# Substitutions in a minibinder against an OsmC-like protein

The target was an OsmC-like protein from Trypanosomatidae.

Target sequence: MDKALEMCSTSHAYDIARQEGIDVRDIKFTTTPEGAVQVMVDAPNATPLQIEQLGNRVQEECPVARMRKTQVSEKQAMKWMRLPDPYDR

Starting minibinder sequence: SLVEDIVRDVREILRDSGESEEAVERVADFIRDLLRDFLREQGRRALSRRALIRLVNRIYRGLKDYPPMAFANILMAIFDHLEEYYRRQ

The predicted pose of the binder on its target:
């Protein structure tokens, strides 16, 4: 699940980003102790809201992400965030 | 072999999802050929993230007309086998 989720989600995210003109440099996945998946997207020309919306589209379009959503609790949800810029803190 | 072990899992996944034997063998042949090509392209190289994303893309396009759950299970089976195989290299 973990590797398939990551690669499928990454493939869809790059495709969606290309369609929307978002420059994605990298996508990082981290799993919390509770089992939630945090997805940090390095996208210098995107707002945090644009990245949240990108993640929503991935979770609707990626079959592995869709399947996972039916199998996990809200505490284990996949969350998509723009990678923090040190200056933005 | 790696490819035939994966193809055996693919057949089982599709049968469990209710596909006809004709569909099962069509997908099995597709996956077999795709994996043989992928492994030939990789040669002795370690699996890169980019190569795996391309693999996901090829599988997704060939399986778009099948249930999303079957695609997700097939993808997970492929990645489980590939990870084990390359861990032993």
């Amino acid at each position: 699940m973990d590797k398939a989720l990551e690669m499928c989600s990454t493939s869809h995210a790059y495709d969606i980003a290309r369609q929307e003109g978002i420059d994605v440099r990298d996508i990082k996945f981290t799993t919390t102790p509770e089992g939630a998946v945090q997805v940090m997207v390095d996208a210098p020309n995107a707002t945090p809201l644009q990245i949240e919306q990108l993640g929503n589209r991935v979770q609707e379009e990626c079959p592995v992400a869709r399947m996972r959503k039916t199998q996990v609790s809200e505490k284990q949800a996949m969350k998509w965030m723009r990678l923090p810029d040190p200056y933005d803190r | 072999s790696l490819v035939e072990d994966i193809v055996r899992d693919v057949r089982e996944i599709l049968r469990d999802s209710g596909e006809s034997e004709e569909a099962v063998e069509r997908v099995a042949d597709f996956i077999r050929d795709l994996l043989r090509d992928f492994l030939r392209e990789q040669g002795r190289r370690a699996l890169s993230r980019r190569a795996l994303i391309r693999l996901v893309n090829r599988i997704y396009r060939g399986l778009k007309d099948y249930p999303p759950m079957a695609f997700a299970n097939i993808l997970m089976a492929i990645f489980d086998h590939l990870e084990e195989y390359y861990r032993r290299q």

All structures and binding effects described here were inferred by computation, not observed in experiments.

## Met76Glu

Met76Glu, in the binder's fourth helix, had a positive predicted effect. Methionine had rested against target Met1 and Met67. Glutamate gave up Met67, lay against Met1 and Ala4, and formed hydrogen bonds with the target backbone from Met1 through Ala4. A target helix begins here, and the first turn of a helix has free backbone NH groups, so the carboxylate probably served as a cap. The substitution was kept.

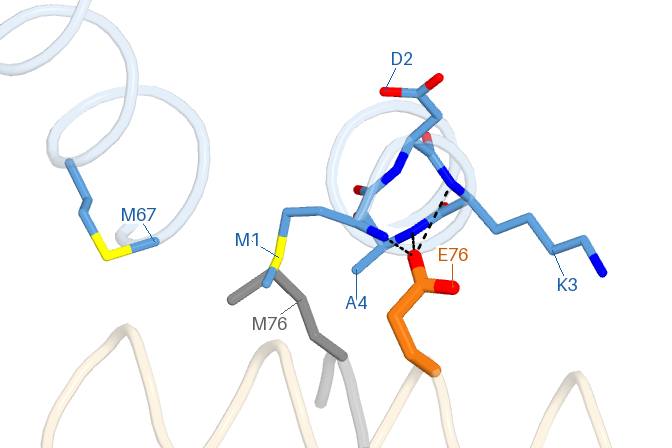
Met76Glu is shown with target Met1 to Ala4 and Met67, with the old side chain gray, the new one orange and target residues blue. The close-ups each come from a single predicted structure, whose polar contacts are dashed; the text follows the consensus of the predictions, so the two can differ.

## Arg49Glu and Ala72Leu

With Arg49Glu and Ala72Leu together, the design came out far behind in the prediction, and both were discarded. Arg49, in the binder's third helix, had formed salt bridges with target Glu6 and Asp26 and a hydrogen bond to the Ile27 backbone. Binder Ala72 had fitted against target Met1 and Val64. The variant could not be placed reliably on the target, leaving its contacts unknown. Charge repulsion at 49 or crowding at 72 could each have been responsible.

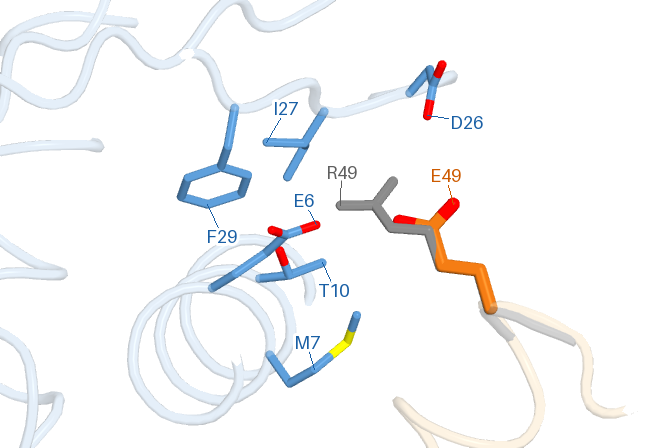
Arg49Glu, laid onto the earlier design's pose, is shown with target Glu6, Met7, Thr10, Asp26, Ile27 and Phe29.

## Ile53Leu

The predicted effect of Ile53Leu, in the binder's third helix, was positive. Isoleucine had touched target Thr10 and Ser11; leucine retained these and also reached Met7 and Tyr14. Because leucine branches farther from the backbone, it may have spread more easily along the face of this target helix. Leu53 joined Glu76 in the best design so far.

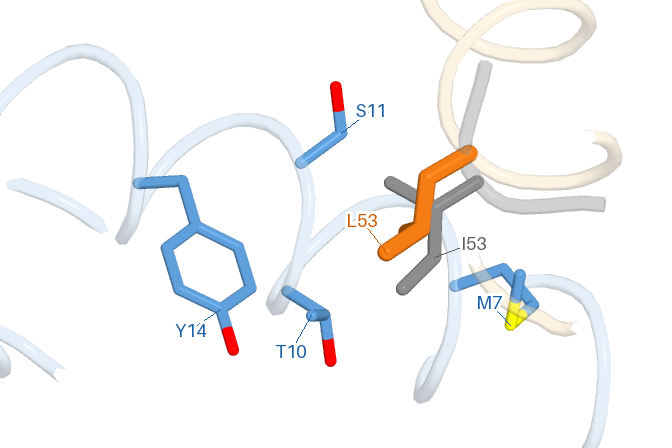
Ile53Leu is shown with target Met7, Thr10, Ser11 and Tyr14.

## Pro68Asp

Pro68Asp, in the binder's fourth helix, came out ahead in the prediction. Proline had made nonpolar contacts with target Pro63 and Met67. Aspartate stayed against Pro63 and exchanged the Met67 contact for a salt bridge with target Arg66. This charge pairing apparently outweighed the loss of some other polar contacts at binder Arg49 and Glu76. Asp68 was carried forward.

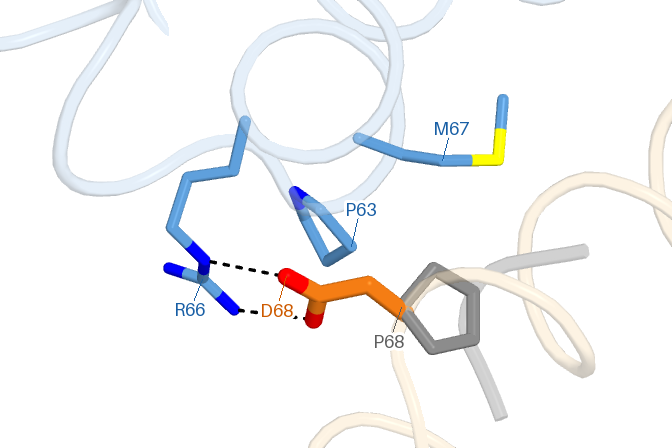
Pro68Asp is shown with target Pro63, Arg66 and Met67.

## Asp68Pro and Phe71Leu

Combining Asp68Pro with Phe71Leu in the fourth helix gave a negative predicted effect. Proline recovered the contact with target Met67 but could not pair with Arg66. Leucine at 71 touched target Pro63 and Val64, just as phenylalanine had. The lost salt bridge was a likely cause, although the smaller side chain at 71 may have contributed. Neither substitution was retained.

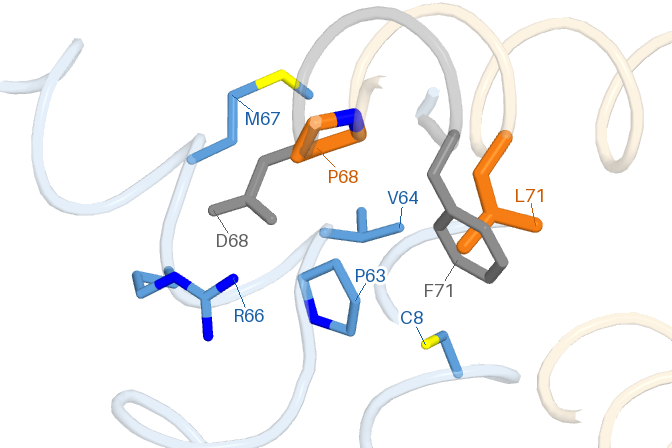
Asp68Pro and Phe71Leu are shown with target Cys8, Pro63, Val64, Arg66 and Met67.

## Asp68Asn

Asp68Asn left the design far behind in the prediction. Asparagine hydrogen-bonded to target Arg66 and the Pro63 backbone and lay against Pro63 and Met67, but the salt bridge was gone. Since asparagine is nearly the same shape as aspartate, this comparison suggested that the negative charge mattered and that neutral hydrogen bonds could not replace it. Asp68 stayed.

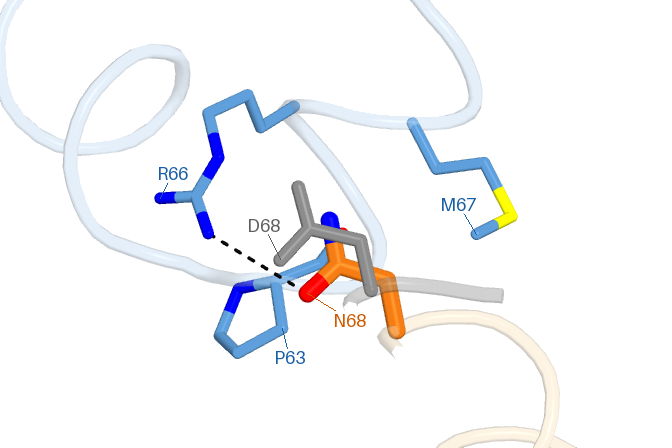
Asp68Asn is shown with target Pro63, Arg66 and Met67.

## Leu52Phe and Phe79Asp

Leu52Phe and Phe79Asp had a strongly negative predicted effect as a pair and were dropped. At binder position 52, either side chain touched target Met7. Phe79, in the fourth helix, had covered target Lys3, Ala4 and Met7; aspartate formed a salt bridge with Lys3 and remained near Met7 but lost Ala4. Binder Arg49 also lost its links to target Glu6 and Ile27. Placing a charge against methionine may have been costly, but the added bulk at 52 could not be excluded.

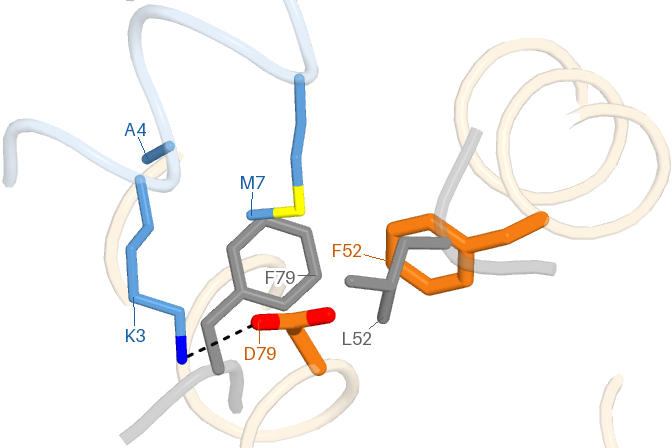
Phe79Asp and Leu52Phe are shown with target Lys3, Ala4 and Met7.

## Phe79Leu

The design carrying Phe79Leu came out ahead in the prediction. Leucine kept the contacts with target Lys3 and Met7 and relinquished Ala4, while binder Glu76 regained its hold on Ala4, including a backbone hydrogen bond. A smaller hydrophobic side chain may have left room for the glutamate to settle. Leu79 became part of the best design so far.

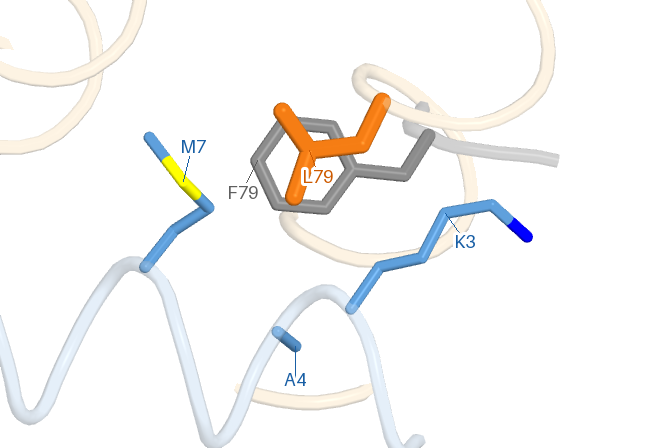
Phe79Leu is shown with target Lys3, Ala4 and Met7.

## Asn57Ile and Asp68Pro

For Asn57Ile with Asp68Pro, the predicted effect was large and negative. Asn57, in the binder's third helix, had hydrogen-bonded to target Asp15, whereas isoleucine leaned on Ser11. Proline at 68 again traded the salt bridge with target Arg66 for contact with Met67. The loss agreed with the earlier results at 68, leaving isoleucine's share uncertain. Both substitutions were set aside.

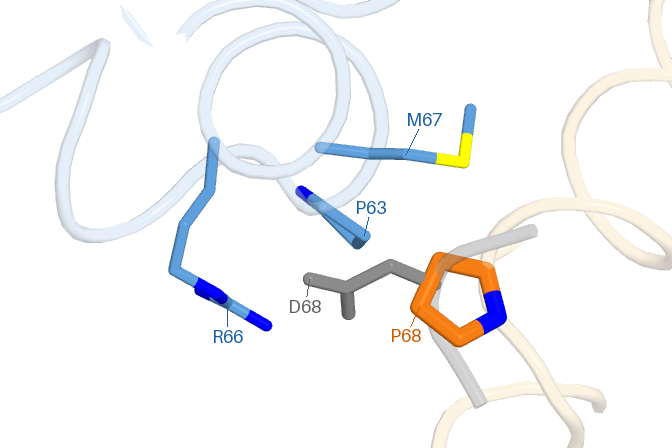
Asp68Pro is shown with target Pro63, Arg66 and Met67.

## Tyr60Asn

Tyr60Asn, in the binder's third helix, made little difference to the prediction. The tyrosine ring had lain against target His12 and Pro63, while asparagine hydrogen-bonded to Ser11 instead. Binder Leu53 lost contact with target Ser11 and Tyr14, and binder Arg61 paired with target Asp15 but approached the like-charged Arg18. These gains and losses may have cancelled, and Tyr60 was retained.

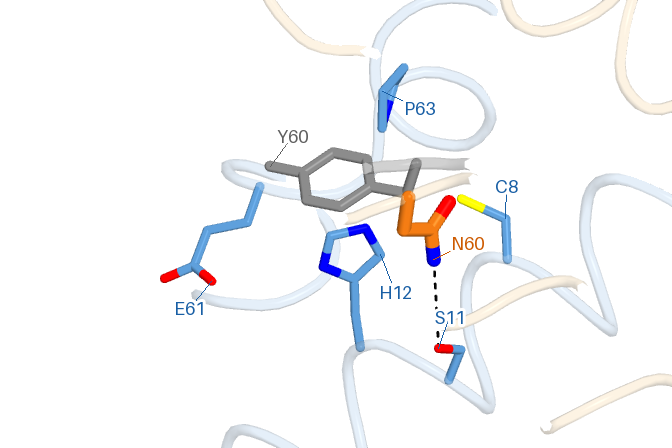
Tyr60Asn is shown with target Cys8, Ser11, His12, Glu61 and Pro63.

## Asn57Asp and Asp80Leu

Asn57Asp and Asp80Leu together came out about level with the best design so far in the prediction. Aspartate at 57 lost the hydrogen bond to target Asp15 and only grazed Ser11. Leucine at 80, in the fourth helix, replaced a salt bridge to target Lys3 with nonpolar contact against the same residue. Neither original polar interaction appeared essential, though opposing effects could have been hidden. The pair was not adopted.

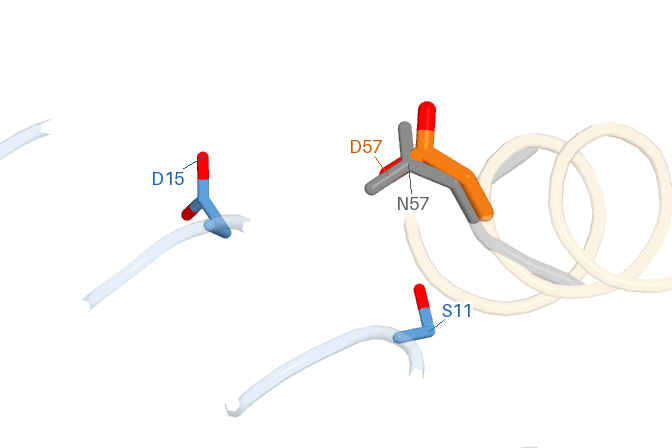
Asn57Asp is shown with target Ser11 and Asp15.

## Leu52Met and Glu76Gln

The predicted effect of Leu52Met with Glu76Gln was neutral. Methionine at 52 made only faint contact with target Met7, where leucine had sat closely. Glutamine at 76 reproduced glutamate's contacts, including the hydrogen bonds to the backbone of target Met1 and Ala4. Hydrogen bonding therefore seemed more important than charge at this position. Leu52 and Glu76 remained.

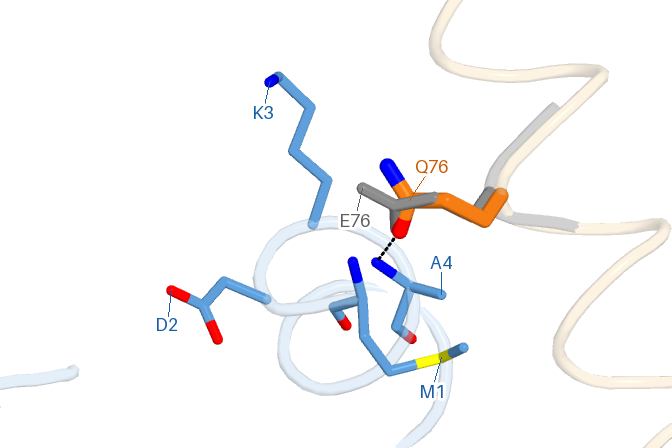
Glu76Gln is shown with target Met1, Asp2, Lys3 and Ala4.

## Tyr60Met and Asp68Ser

Tyr60Met combined with Asp68Ser fell far behind in the prediction and was not kept. Methionine at 60 touched target Pro63 but no longer His12. Serine at 68 hydrogen-bonded to the Pro63 backbone and met Met67, but lost Arg66. Because removing the ring at 60 had been tolerated before, the missing salt bridge was the likelier cause, although this design did not separate the two.

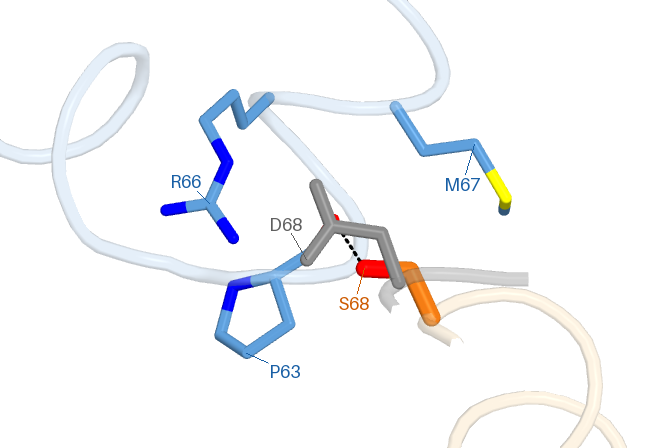
Asp68Ser is shown with target Pro63, Arg66 and Met67.

## Leu53Met

Leu53Met had a negative predicted effect. Methionine still reached target Met7, Thr10 and Tyr14 but lost Ser11, and binder Asn57 lost its hydrogen bond to target Asp15. As isoleucine had also been less favorable, the site seemed to prefer leucine's particular shape over hydrophobicity alone. Leu53 was preserved.

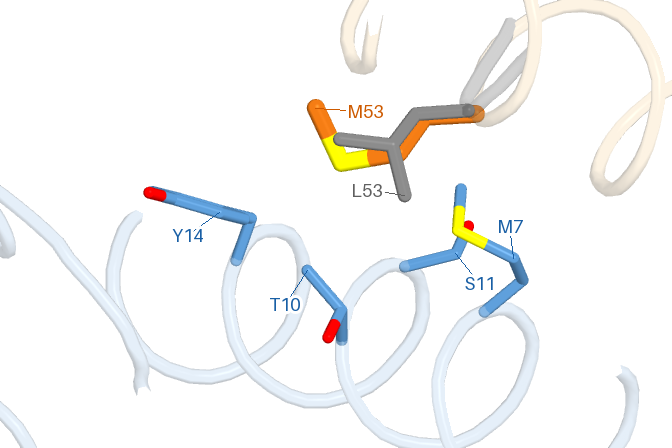
Leu53Met is shown with target Met7, Thr10, Ser11 and Tyr14.

## Asp80Ser

Asp80Ser left the prediction essentially unchanged. Serine scarcely reached target Lys3, with which aspartate had formed a salt bridge, while binder Glu76 gained contact with that lysine and its backbone. Together with the leucine variant, this suggested that the salt bridge at 80 contributed little. The serine was not carried forward.

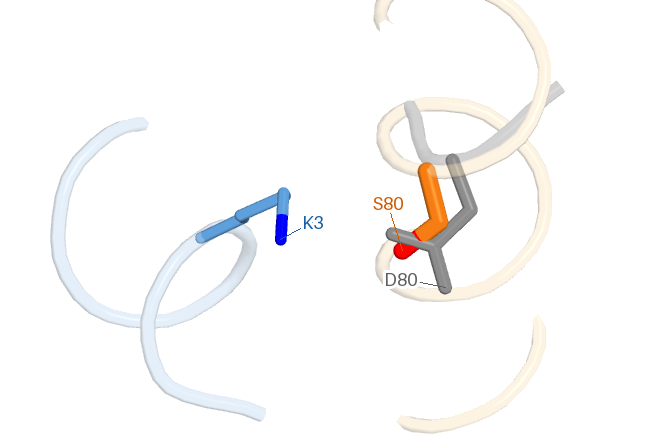
Asp80Ser is shown with target Lys3.

## Val56Gln

With Val56Gln, in the binder's third helix, the design came out neither ahead nor behind in the prediction. Valine had touched target Met7; the longer glutamine also reached Cys8 and hydrogen-bonded to Ser11. Binder Asn57 meanwhile lost its bond to target Asp15. The cost of shielding a polar group from water may have offset the new contacts, and Val56 was left in place.

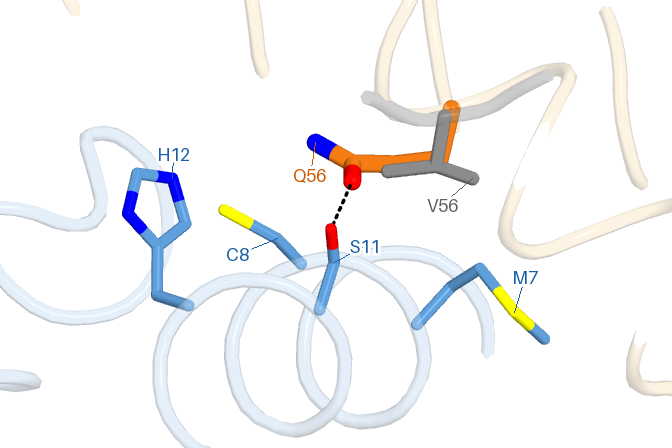
Val56Gln is shown with target Met7, Cys8, Ser11 and His12.

## Val27Ala and Glu83Val

Val27Ala and Glu83Val together had a positive predicted effect, and both were kept. Position 27, in the binder's second helix, made no lasting target contact with either side chain. At 83, in the fourth helix, valine lay against target Lys3 as glutamate had. Binder Glu76 gained contact with Lys3 and its backbone, but this had also occurred in designs that did not improve. The contacts thus did not explain the gain, and neither substitution could be credited alone.

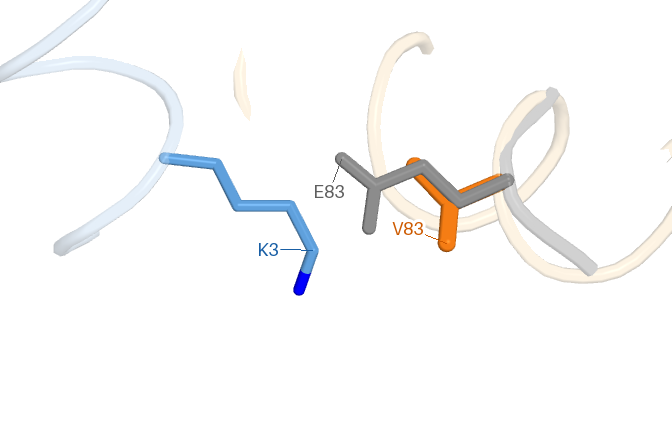
Glu83Val is shown with target Lys3.

## Leu53Ile and Leu79Phe

Leu53Ile with Leu79Phe put the design far behind in the prediction. Isoleucine touched target Thr10, Ser11 and Tyr14 but lost Met7. Phenylalanine added target Ala4 to the Lys3 and Met7 contacts, while binder Glu76 lost its hold on Lys3. The result was consistent with the separate gains seen earlier for each leucine, and both leucines were retained.

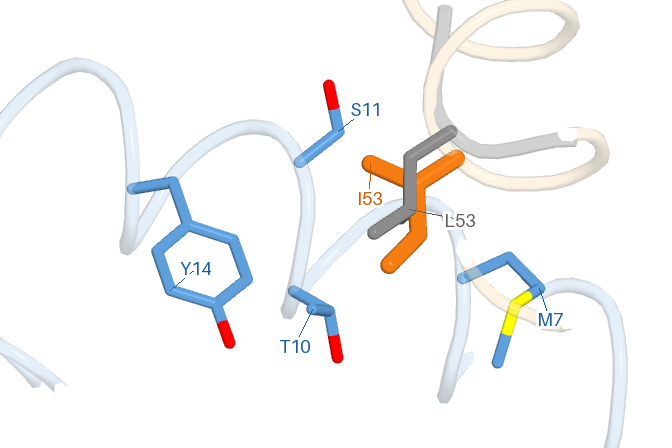
Leu53Ile is shown with target Met7, Thr10, Ser11 and Tyr14.

## The final design

The best design overall carried Val27Ala, Ile53Leu, Pro68Asp, Met76Glu, Phe79Leu and Glu83Val. It came out far ahead of the starting minibinder in the prediction, and its interface was modelled with confidence.

Final sequence: SLVEDIVRDVREILRDSGESEEAVERAADFIRDLLRDFLREQGRRALSRRALLRLVNRIYRGLKDYPDMAFANILEAILDHLVEYYRRQ

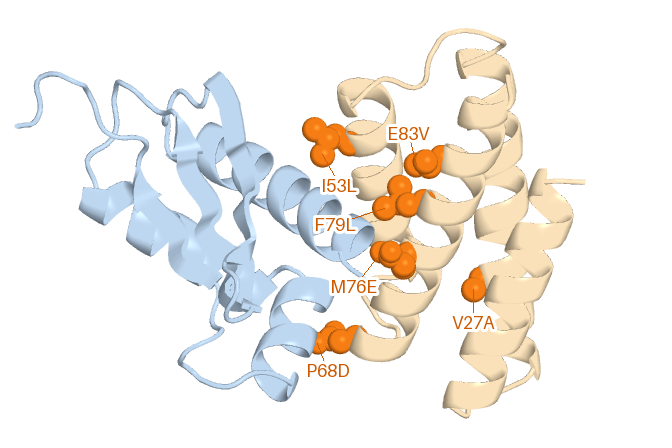
The final complex is shown with the target pale blue, the binder pale orange and the side chains that differ from the start as orange spheres.

## What the target wants from a binder

The predictions favored aspartate at binder position 68, opposite target Arg66, and a hydrogen-bond acceptor at 76, against the backbone at the target's amino terminus. Glutamate served at 76, and glutamine appeared to be tolerated. Between these anchors, binder Met69, Phe71, Ala72 and Leu75 covered a nonpolar surface formed by target Met1, Ala4, Pro63, Val64 and Met67.

Along the target's first helix, the predictions favored leucine at binder position 53, spanning Met7 to Tyr14, and leucine at 79, against Lys3 and Met7. Binder positions 56, 60 and 80 accepted other side chains with little change, while Ala27 and Val83 were supported only as a pair.

The clearest things to avoid were neutral residues at binder position 68, isoleucine or methionine at 53, and phenylalanine at 79. Arg49Glu with Ala72Leu and Leu52Phe with Phe79Asp were also strongly disfavored as combinations. New hydrogen bonds or salt bridges did not in themselves improve predicted binding; their value appeared to depend on where they formed and what they replaced.